The target is the FAD assembly factor SdhE from a Deltaproteobacteria bacterium: MDEERDIIIKKIRFHASKRSSLELELVLNRFLDRCLESFDCDELLSVEKLLSVDDLELSKAIFRKKSPPVEMEHGLWQRILDSIYEDE

The starting binder is a nanobody, numbered sequentially along its chain: QVQLVESGGGLVQAGGSLTLSCVASGRSISGASMGWFRQAPGKEREFVAAITARRGSTNYADSVKGRFTISRDDAKNTVYLQMNSLKPEETAVYYCAAGVFLSRSSSSSEYHYWGQGTQVTVSS

Structure prediction before any mutation:
Amino acid sequence: MDEERDIIIKKIRFHASKRSSLELELVLNRFLDRCLESFDCDELLSVEKLLSVDDLELSKAIFRKKSPPVEMEHGLWQRILDSIYEDE
Amino acid sequence: QVQLVESGGGLVQAGGSLTLSCVASGRSISGASMGWFRQAPGKEREFVAAITARRGSTNYADSVKGRFTISRDDAKNTVYLQMNSLKPEETAVYYCAAGVFLSRSSSSSEYHYWGQGTQVTVSS
Repeated sequence: MDEERDIIIKKIRFHASKRSSLELELVLNRFLDRCLESFDCDELLSVEKLLSVDDLELSKAIFRKKSPPVEMEHGLWQRILDSIYEDE
Repeated sequence: QVQLVESGGGLVQAGGSLTLSCVASGRSISGASMGWFRQAPGKEREFVAAITARRGSTNYADSVKGRFTISRDDAKNTVYLQMNSLKPEETAVYYCAAGVFLSRSSSSSEYHYWGQGTQVTVSS
């Protein structure tokens, strides 16, 4: 469980770092730095799936504040957007 | 993935002026907030100035307001710090930094990429 969690977290960080857009990478890192440690295993799997989405679709969802591009737990997408757009 | 390289540092007399440049390579900074920080020997890194993406809103440390000006030229992938009326206590290594930011931020934790720094020495 802890080892599987660590593997998923490393995958998430890796995919966040492999964006062609600097702006997208920076917003993803802001989100992960603020939220990643608080996620349960189901939420981590949803985040991993989210980061499999290409830059164009993910950028539209984040910067135009659209619906999540993948299915995810109730409230998780709003927590992600809040972590990016909140000052504190 | 992005490299920030500062330049324009050097030795200057008190009351003098310098312009620092920070050139980014690898990716465009056009969506990023950019900041300047400085660190004197034996001290903590401190905020100097920041400029947001798009609107170009600026924030300055109180000690430099009215004397320093941050600006950006996204077409050249470059951020500038114009420093006027320099004081000896402003001797430090100056760092350029990049982050994503919805407001002007003085916290170093909001910046993800950092340059290696450029030395500014202000002699009395």

The site centres on a helical stretch of the target from Leu22 to Arg34, where hydrophobic side chains lie among charged ones. It also takes in the approach from Ser17 to Ser21, Phe63, and the C-terminal segment from Ile84 to Glu88. The nanobody starts out touching the target mainly through CDR3, with additions from CDR1, CDR2 and its own N-terminus.

All structures and binding effects here are computed, and none is measured. Each variant carries one swap and is compared with the parent sequence, meaning the best design up to that point.

Arg27Asn versus the parent sequence is a tie in predicted binding. In CDR1, Arg27 hydrogen bonds to the backbone of target Arg19, packs against Leu22 and forms a salt bridge with Glu25. Asn keeps only the Leu22 contact. Meanwhile, the backbone of binder Gln1 gains a hydrogen bond to Glu25 and binder Ala32 meets Leu22, which may offset the losses. The parent keeps Arg27.

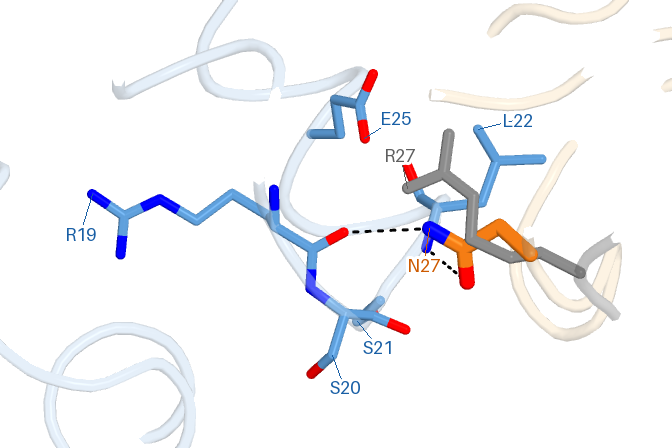
Arg27Asn beside target Arg19, Leu22 and Glu25, with the old side chain gray, the new one orange and the target's residues blue. Dashes in these pictures mark polar contacts in a single prediction; a bond that most other predictions lack is treated as absent in the text.

Under Gly31Leu, predicted binding is worse. This CDR1 glycine only grazes target Glu23, and with leucine the model cannot place the binder reliably. A bulky hydrophobic group may fit poorly beside that carboxylate, or the loop may need glycine's flexibility.

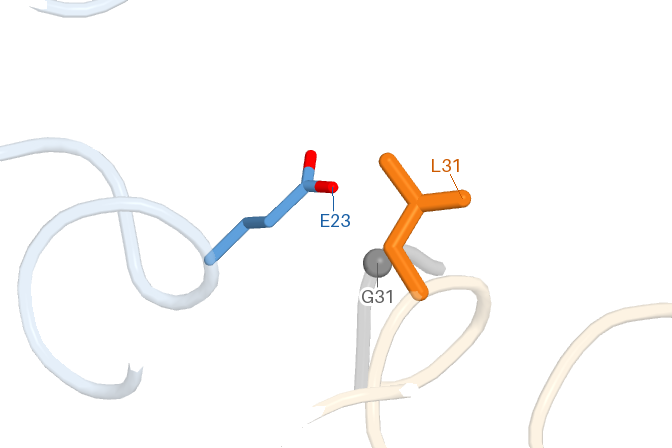
Gly31Leu near target Glu23.

Val100Arg leaves the binder's modelled hold on the target looser. Val100, in CDR3, rests against target Glu23, Leu26 and Val27, and the variant has no dependable binding geometry. A compact hydrophobic side chain suits this largely nonpolar patch, where a long, charged one is probably hard to accommodate.

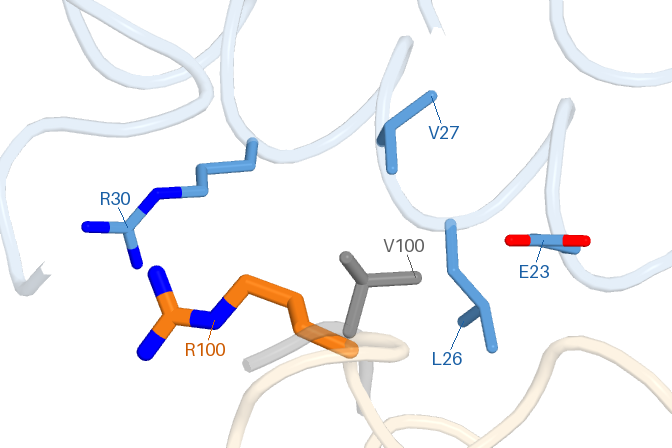
Val100Arg among target Glu23, Leu26, Val27 and Arg30.

From what the model says, Arg27Tyr likely diminishes binding. The arginine's contacts with target Arg19, Leu22 and Glu25 give way to an uncertain docking. Since asparagine also removes the charge and ties, the bulk of the rigid ring is the likelier problem.

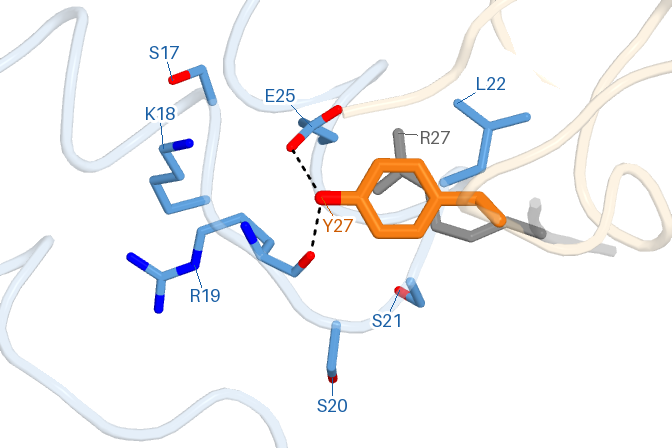
Arg27Tyr beside the target's Ser17 to Leu22 stretch and Glu25.

What Ser103Lys does is reduce predicted binding. Ser103, in CDR3, hydrogen bonds to target Asp87. Lysine could in principle pair with that acid, but no clear binding mode emerges, so perhaps the spacing favors a short side chain.

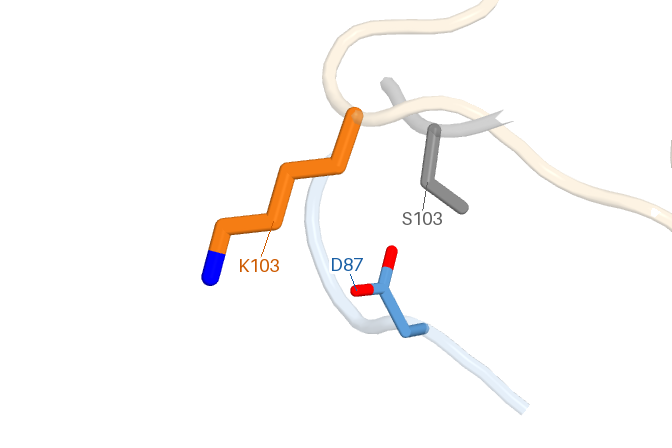
Ser103Lys near target Asp87.

For Phe101Lys, computed binding is down. This CDR3 phenylalanine has no consistent target contact in the parent, yet lysine leaves the complex poorly defined. The contacts do not explain the loss, though the ring may help shape the loop.

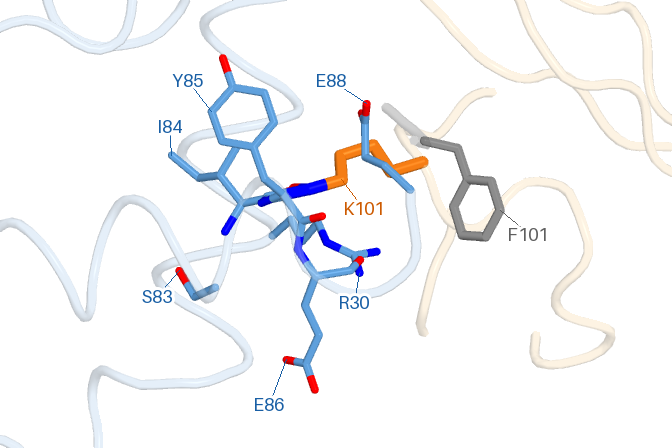
Phe101Lys near target Arg30, Ile84 and Tyr85.

Ser28Gly against the parent sequence comes out even in the prediction. Both residues only brush target Leu22 from CDR1, so the serine hydroxyl seems to contribute little. Binder Phe101 picks up a contact with target Arg30 without changing the outcome, and Ser28 stays.

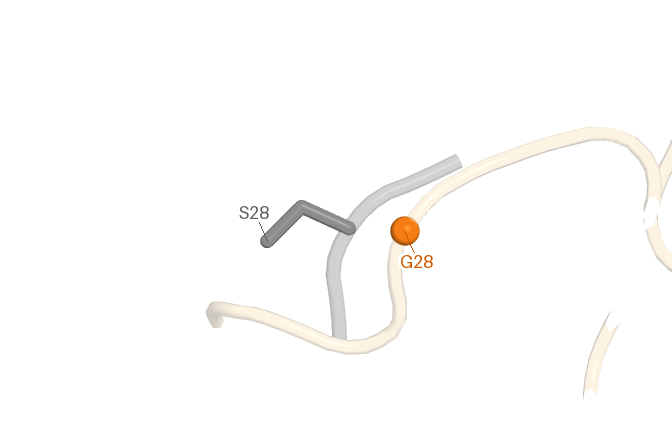
Ser28Gly, with no target residue close enough to be drawn.

With Leu102Phe, modelled binding is better. From CDR3, leucine touches only target Tyr85, whereas phenylalanine lies against Arg30, Asp87 and Glu88. The broad ring appears to span the gap between the target's helix and its tail, and an aromatic face is a good partner for an arginine side chain. Phe102 joins the parent sequence.

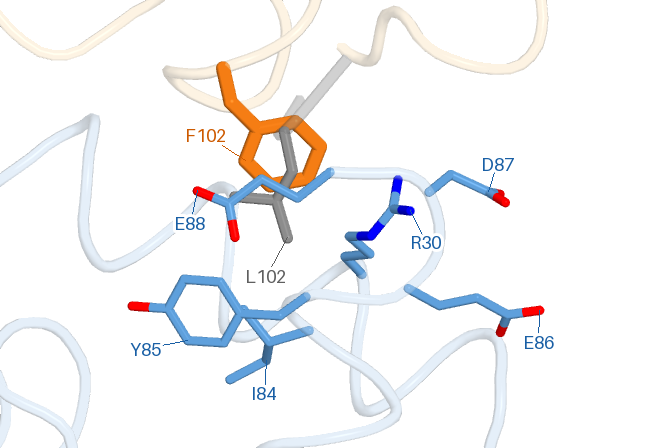
Leu102Phe between target Arg30 and the Ile84 to Glu88 segment.

Ser28Thr leaves the predicted hold about as it was. Like serine, threonine barely reaches target Leu22, and its extra methyl group finds nothing new to pack against. The parent is unchanged.

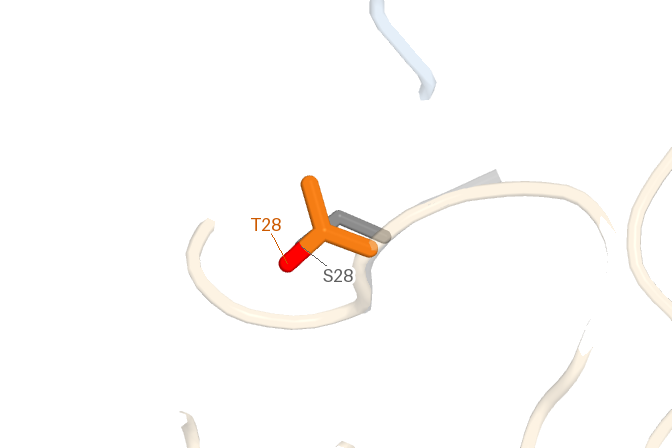
Ser28Thr, with no target residue near enough to show.

According to the model, Glu110Val likely weakens binding. In the current parent, this CDR3 glutamate forms a salt bridge with target Arg30, while valine makes no lasting contact. A short nonpolar side chain has neither the reach nor the charge to engage this basic part of the helix.

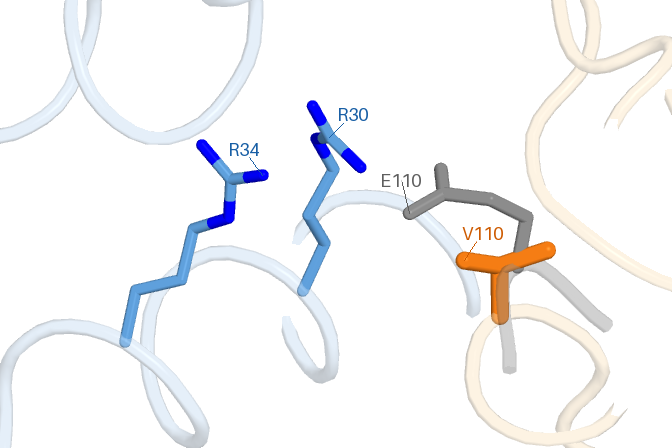
Glu110Val near target Arg30 and Arg34.

His112Arg is predicted to boost binding. In the current parent, this CDR3 histidine packs against target Leu26 alone. Arginine keeps that contact, packs against and hydrogen bonds to Asn29, and forms a salt bridge with Asp33. Its long chain seems well suited to crossing a hydrophobic patch and delivering a positive charge farther along the helix. Arg112 is carried forward alongside Phe102.

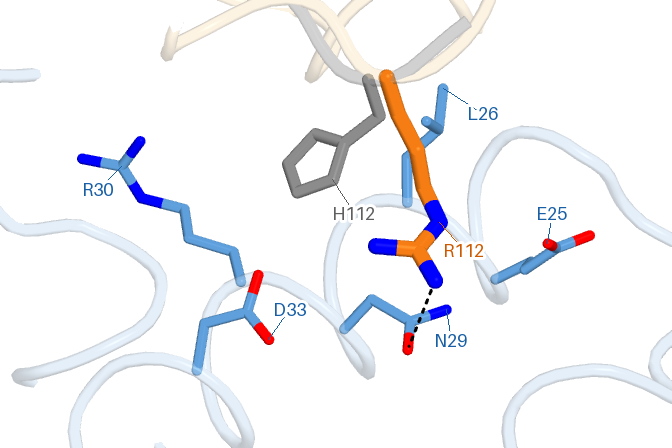
His112Arg along target Leu26, Asn29 and Asp33.

The call for Arg27Pro is that computed binding is flat. Proline retains the packing on target Leu22 but gives up the Arg19 backbone hydrogen bond, the Ser20 contact and the Glu25 salt bridge. Elsewhere, binder Ala32 gains a contact with Leu22, and binder Arg112 comes close to the like-charged target Arg13. The arginine's polar contacts at position 27 again look dispensable, but the swap is not adopted.

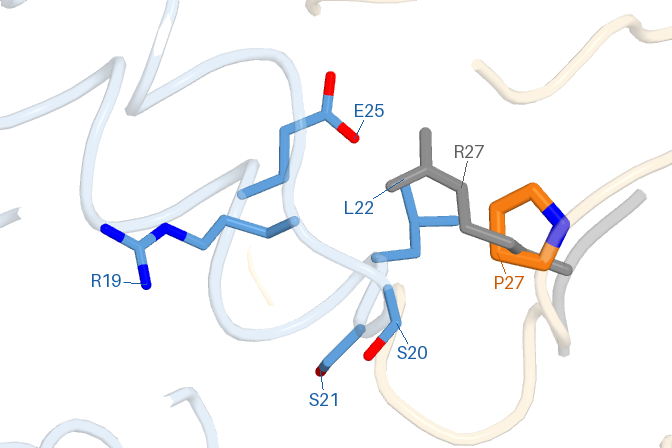
Arg27Pro beside target Arg19, Ser20, Leu22 and Glu25.

Phe102Leu versus the parent sequence gives a large predicted advantage to the parent. With Arg112 in place, the binder's ring contacts target Arg30, Ile84, Tyr85, Asp87 and Glu88. Going back to leucine leaves only Tyr85, which supports the idea that the ring's breadth is what matters.

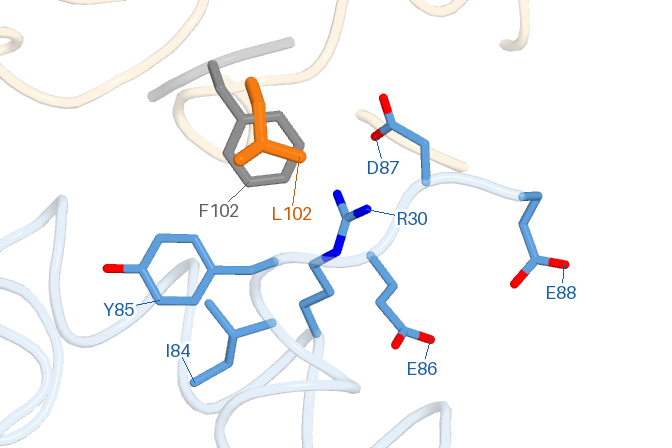
Phe102Leu near target Arg30, Ile84, Tyr85, Asp87 and Glu88.

Under Gly99Arg, binding is expected to be far worse. Gly99, in CDR3, just skims target Leu26, and the model finds no convincing placement for the variant. That light contact may mean there is little room for a side chain, and arginine would also bring a positive charge near target Arg30.

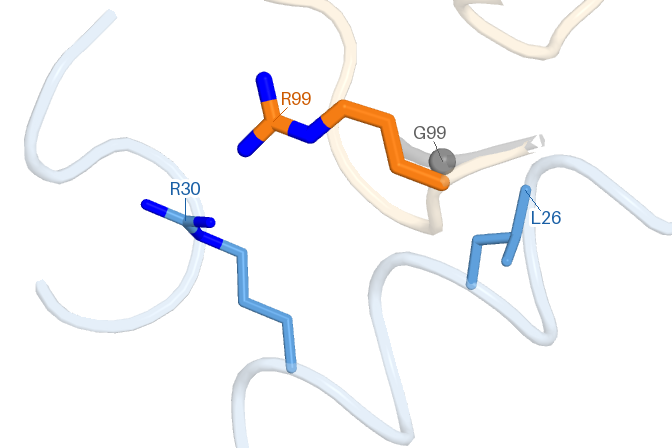
Gly99Arg near target Leu26 and Arg30, with the variant laid onto the earlier design's pose.

Glu110Pro loosens the binder's predicted hold. The salt bridge to target Arg30 disappears, proline has no stable contact of its own, and binder Phe102 loses touch with target Asp87. Proline may disturb the loop, but the lost charge is the explanation it shares with valine.

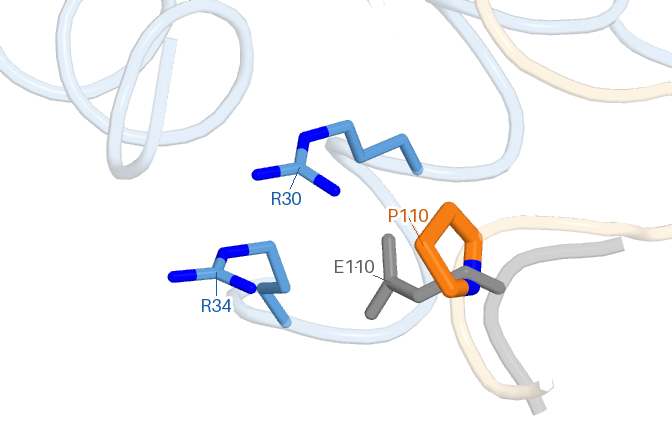
Glu110Pro near target Arg30 and Arg34.

By the model's account, Phe102Val likely diminishes binding by a wide margin. Valine maintains none of the ring's contacts with target Arg30 or the C-terminal segment. Binder Val100 also loses Arg30, and a new contact between binder Phe101 and target Ile84 does not compensate. As with leucine, hydrophobicity alone seems insufficient here.

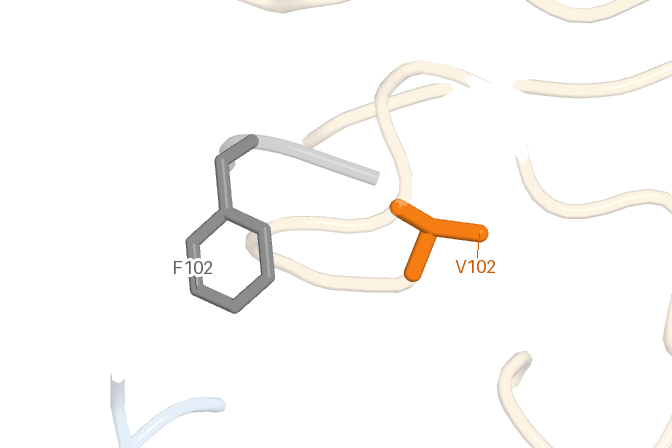
Phe102Val, with the old binder laid onto the new pose and no target residue close enough to be drawn.

The computed effect of Arg54Leu is to reduce binding. Arg54 reaches from CDR2 to form a salt bridge with target Glu23, while leucine makes no steady contact. Binder Ala32 gains packing on target Leu22, apparently too little to replace the charge pair.

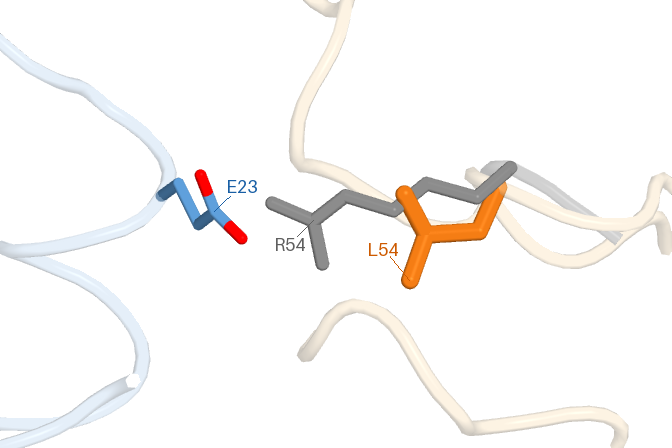
Arg54Leu near target Glu23.

For Ser28Asn, predicted binding is flat. Asparagine grazes target Leu22 much as serine, glycine and threonine do, which suggests that this position lies at the fringe of the interface. Ser28 remains.

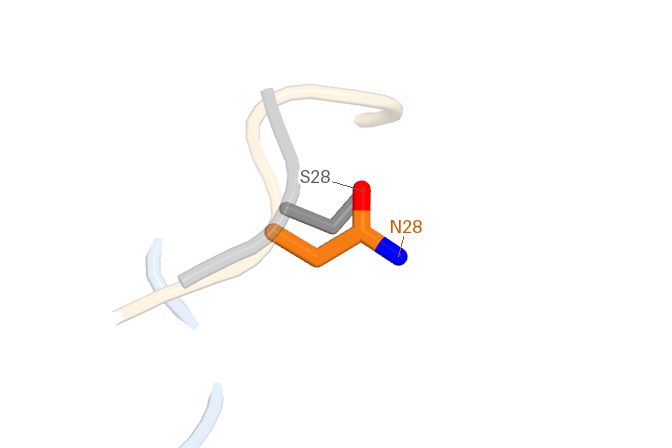
Ser28Asn, with no target residue within drawing range.

Arg27Asn, now set against the parent sequence carrying Phe102 and Arg112, gives the predicted advantage to the variant. It loses the hydrogen bond to the target's Arg19 backbone, the packing on Ser20 and the Glu25 salt bridge. It keeps Leu22 and hydrogen bonds to the Ser20 backbone, while the backbone of binder Gln1 again bonds to Glu25. The Ser20 bond is absent when this swap ties in the starting design, so it may explain the gain, and a neutral swap can be worth retesting in a new background. Asn27 is kept.

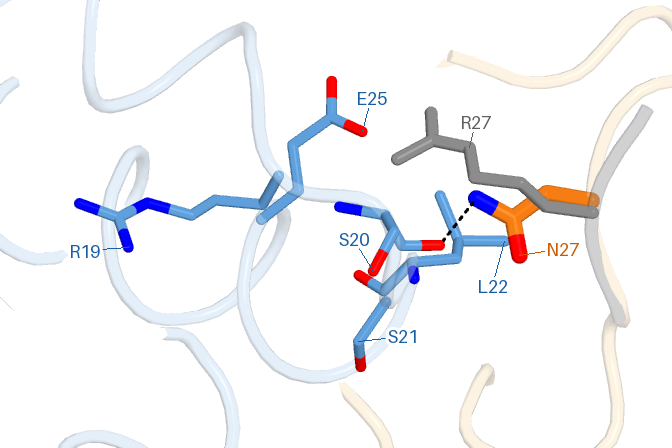
Arg27Asn beside target Arg19, Ser20, Leu22 and Glu25.

The best design overall combines Arg27Asn, Leu102Phe and His112Arg. It is predicted to bind far better than the starting nanobody, and its interface is modelled with confidence.

Its sequence is: QVQLVESGGGLVQAGGSLTLSCVASGNSISGASMGWFRQAPGKEREFVAAITARRGSTNYADSVKGRFTISRDDAKNTVYLQMNSLKPEETAVYYCAAGVFFSRSSSSSEYRYWGQGTQVTVSS

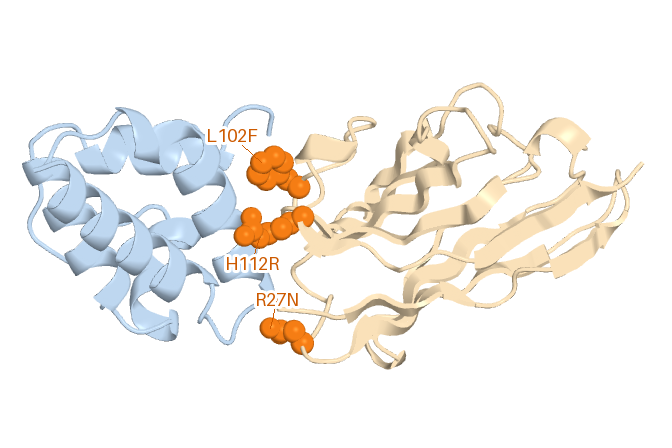
The whole final complex, with the target pale blue, the binder pale orange and the side chains that differ from the start as orange spheres.

Against this target, the predictions favor a CDR3 that covers the exposed helix and reaches across to the C-terminal segment. Binder position 102 needs a broad aromatic side chain, with phenylalanine lying against target Arg30, Ile84, Tyr85 and Glu88 in the final model. Beside it, compact Val100 covers target Leu26, Val27 and Arg30, and Phe101 packs against target Val27, Phe63 and Tyr85. Binder Tyr113 covers target Leu22, Glu25 and Leu26 and hydrogen bonds to Glu25, while binder Val2 adds packing on Leu22, though neither is tested by a swap.

Around that core, the model favors complementary charges: binder Arg54 for target Glu23, binder Glu110 for target Arg30 and Arg34, and binder Arg112 for target Asp33, with a further hydrogen bond to Asn29. At binder position 27 it prefers a small amide that can reach the target's Ser20 backbone once the CDR3 swaps are in place. Position 28 tolerates each small residue tried.

The predictions argue against shrinking binder position 102 to an aliphatic residue, removing the charges at 54 or 110, putting tyrosine at 27, or replacing Gly31 or Gly99 with a large side chain. They also disfavor arginine at 100 and lysine at 101 or 103. Although the site has several acidic residues, added positive charge helps only at position 112 among these variants, where it reaches a definite partner.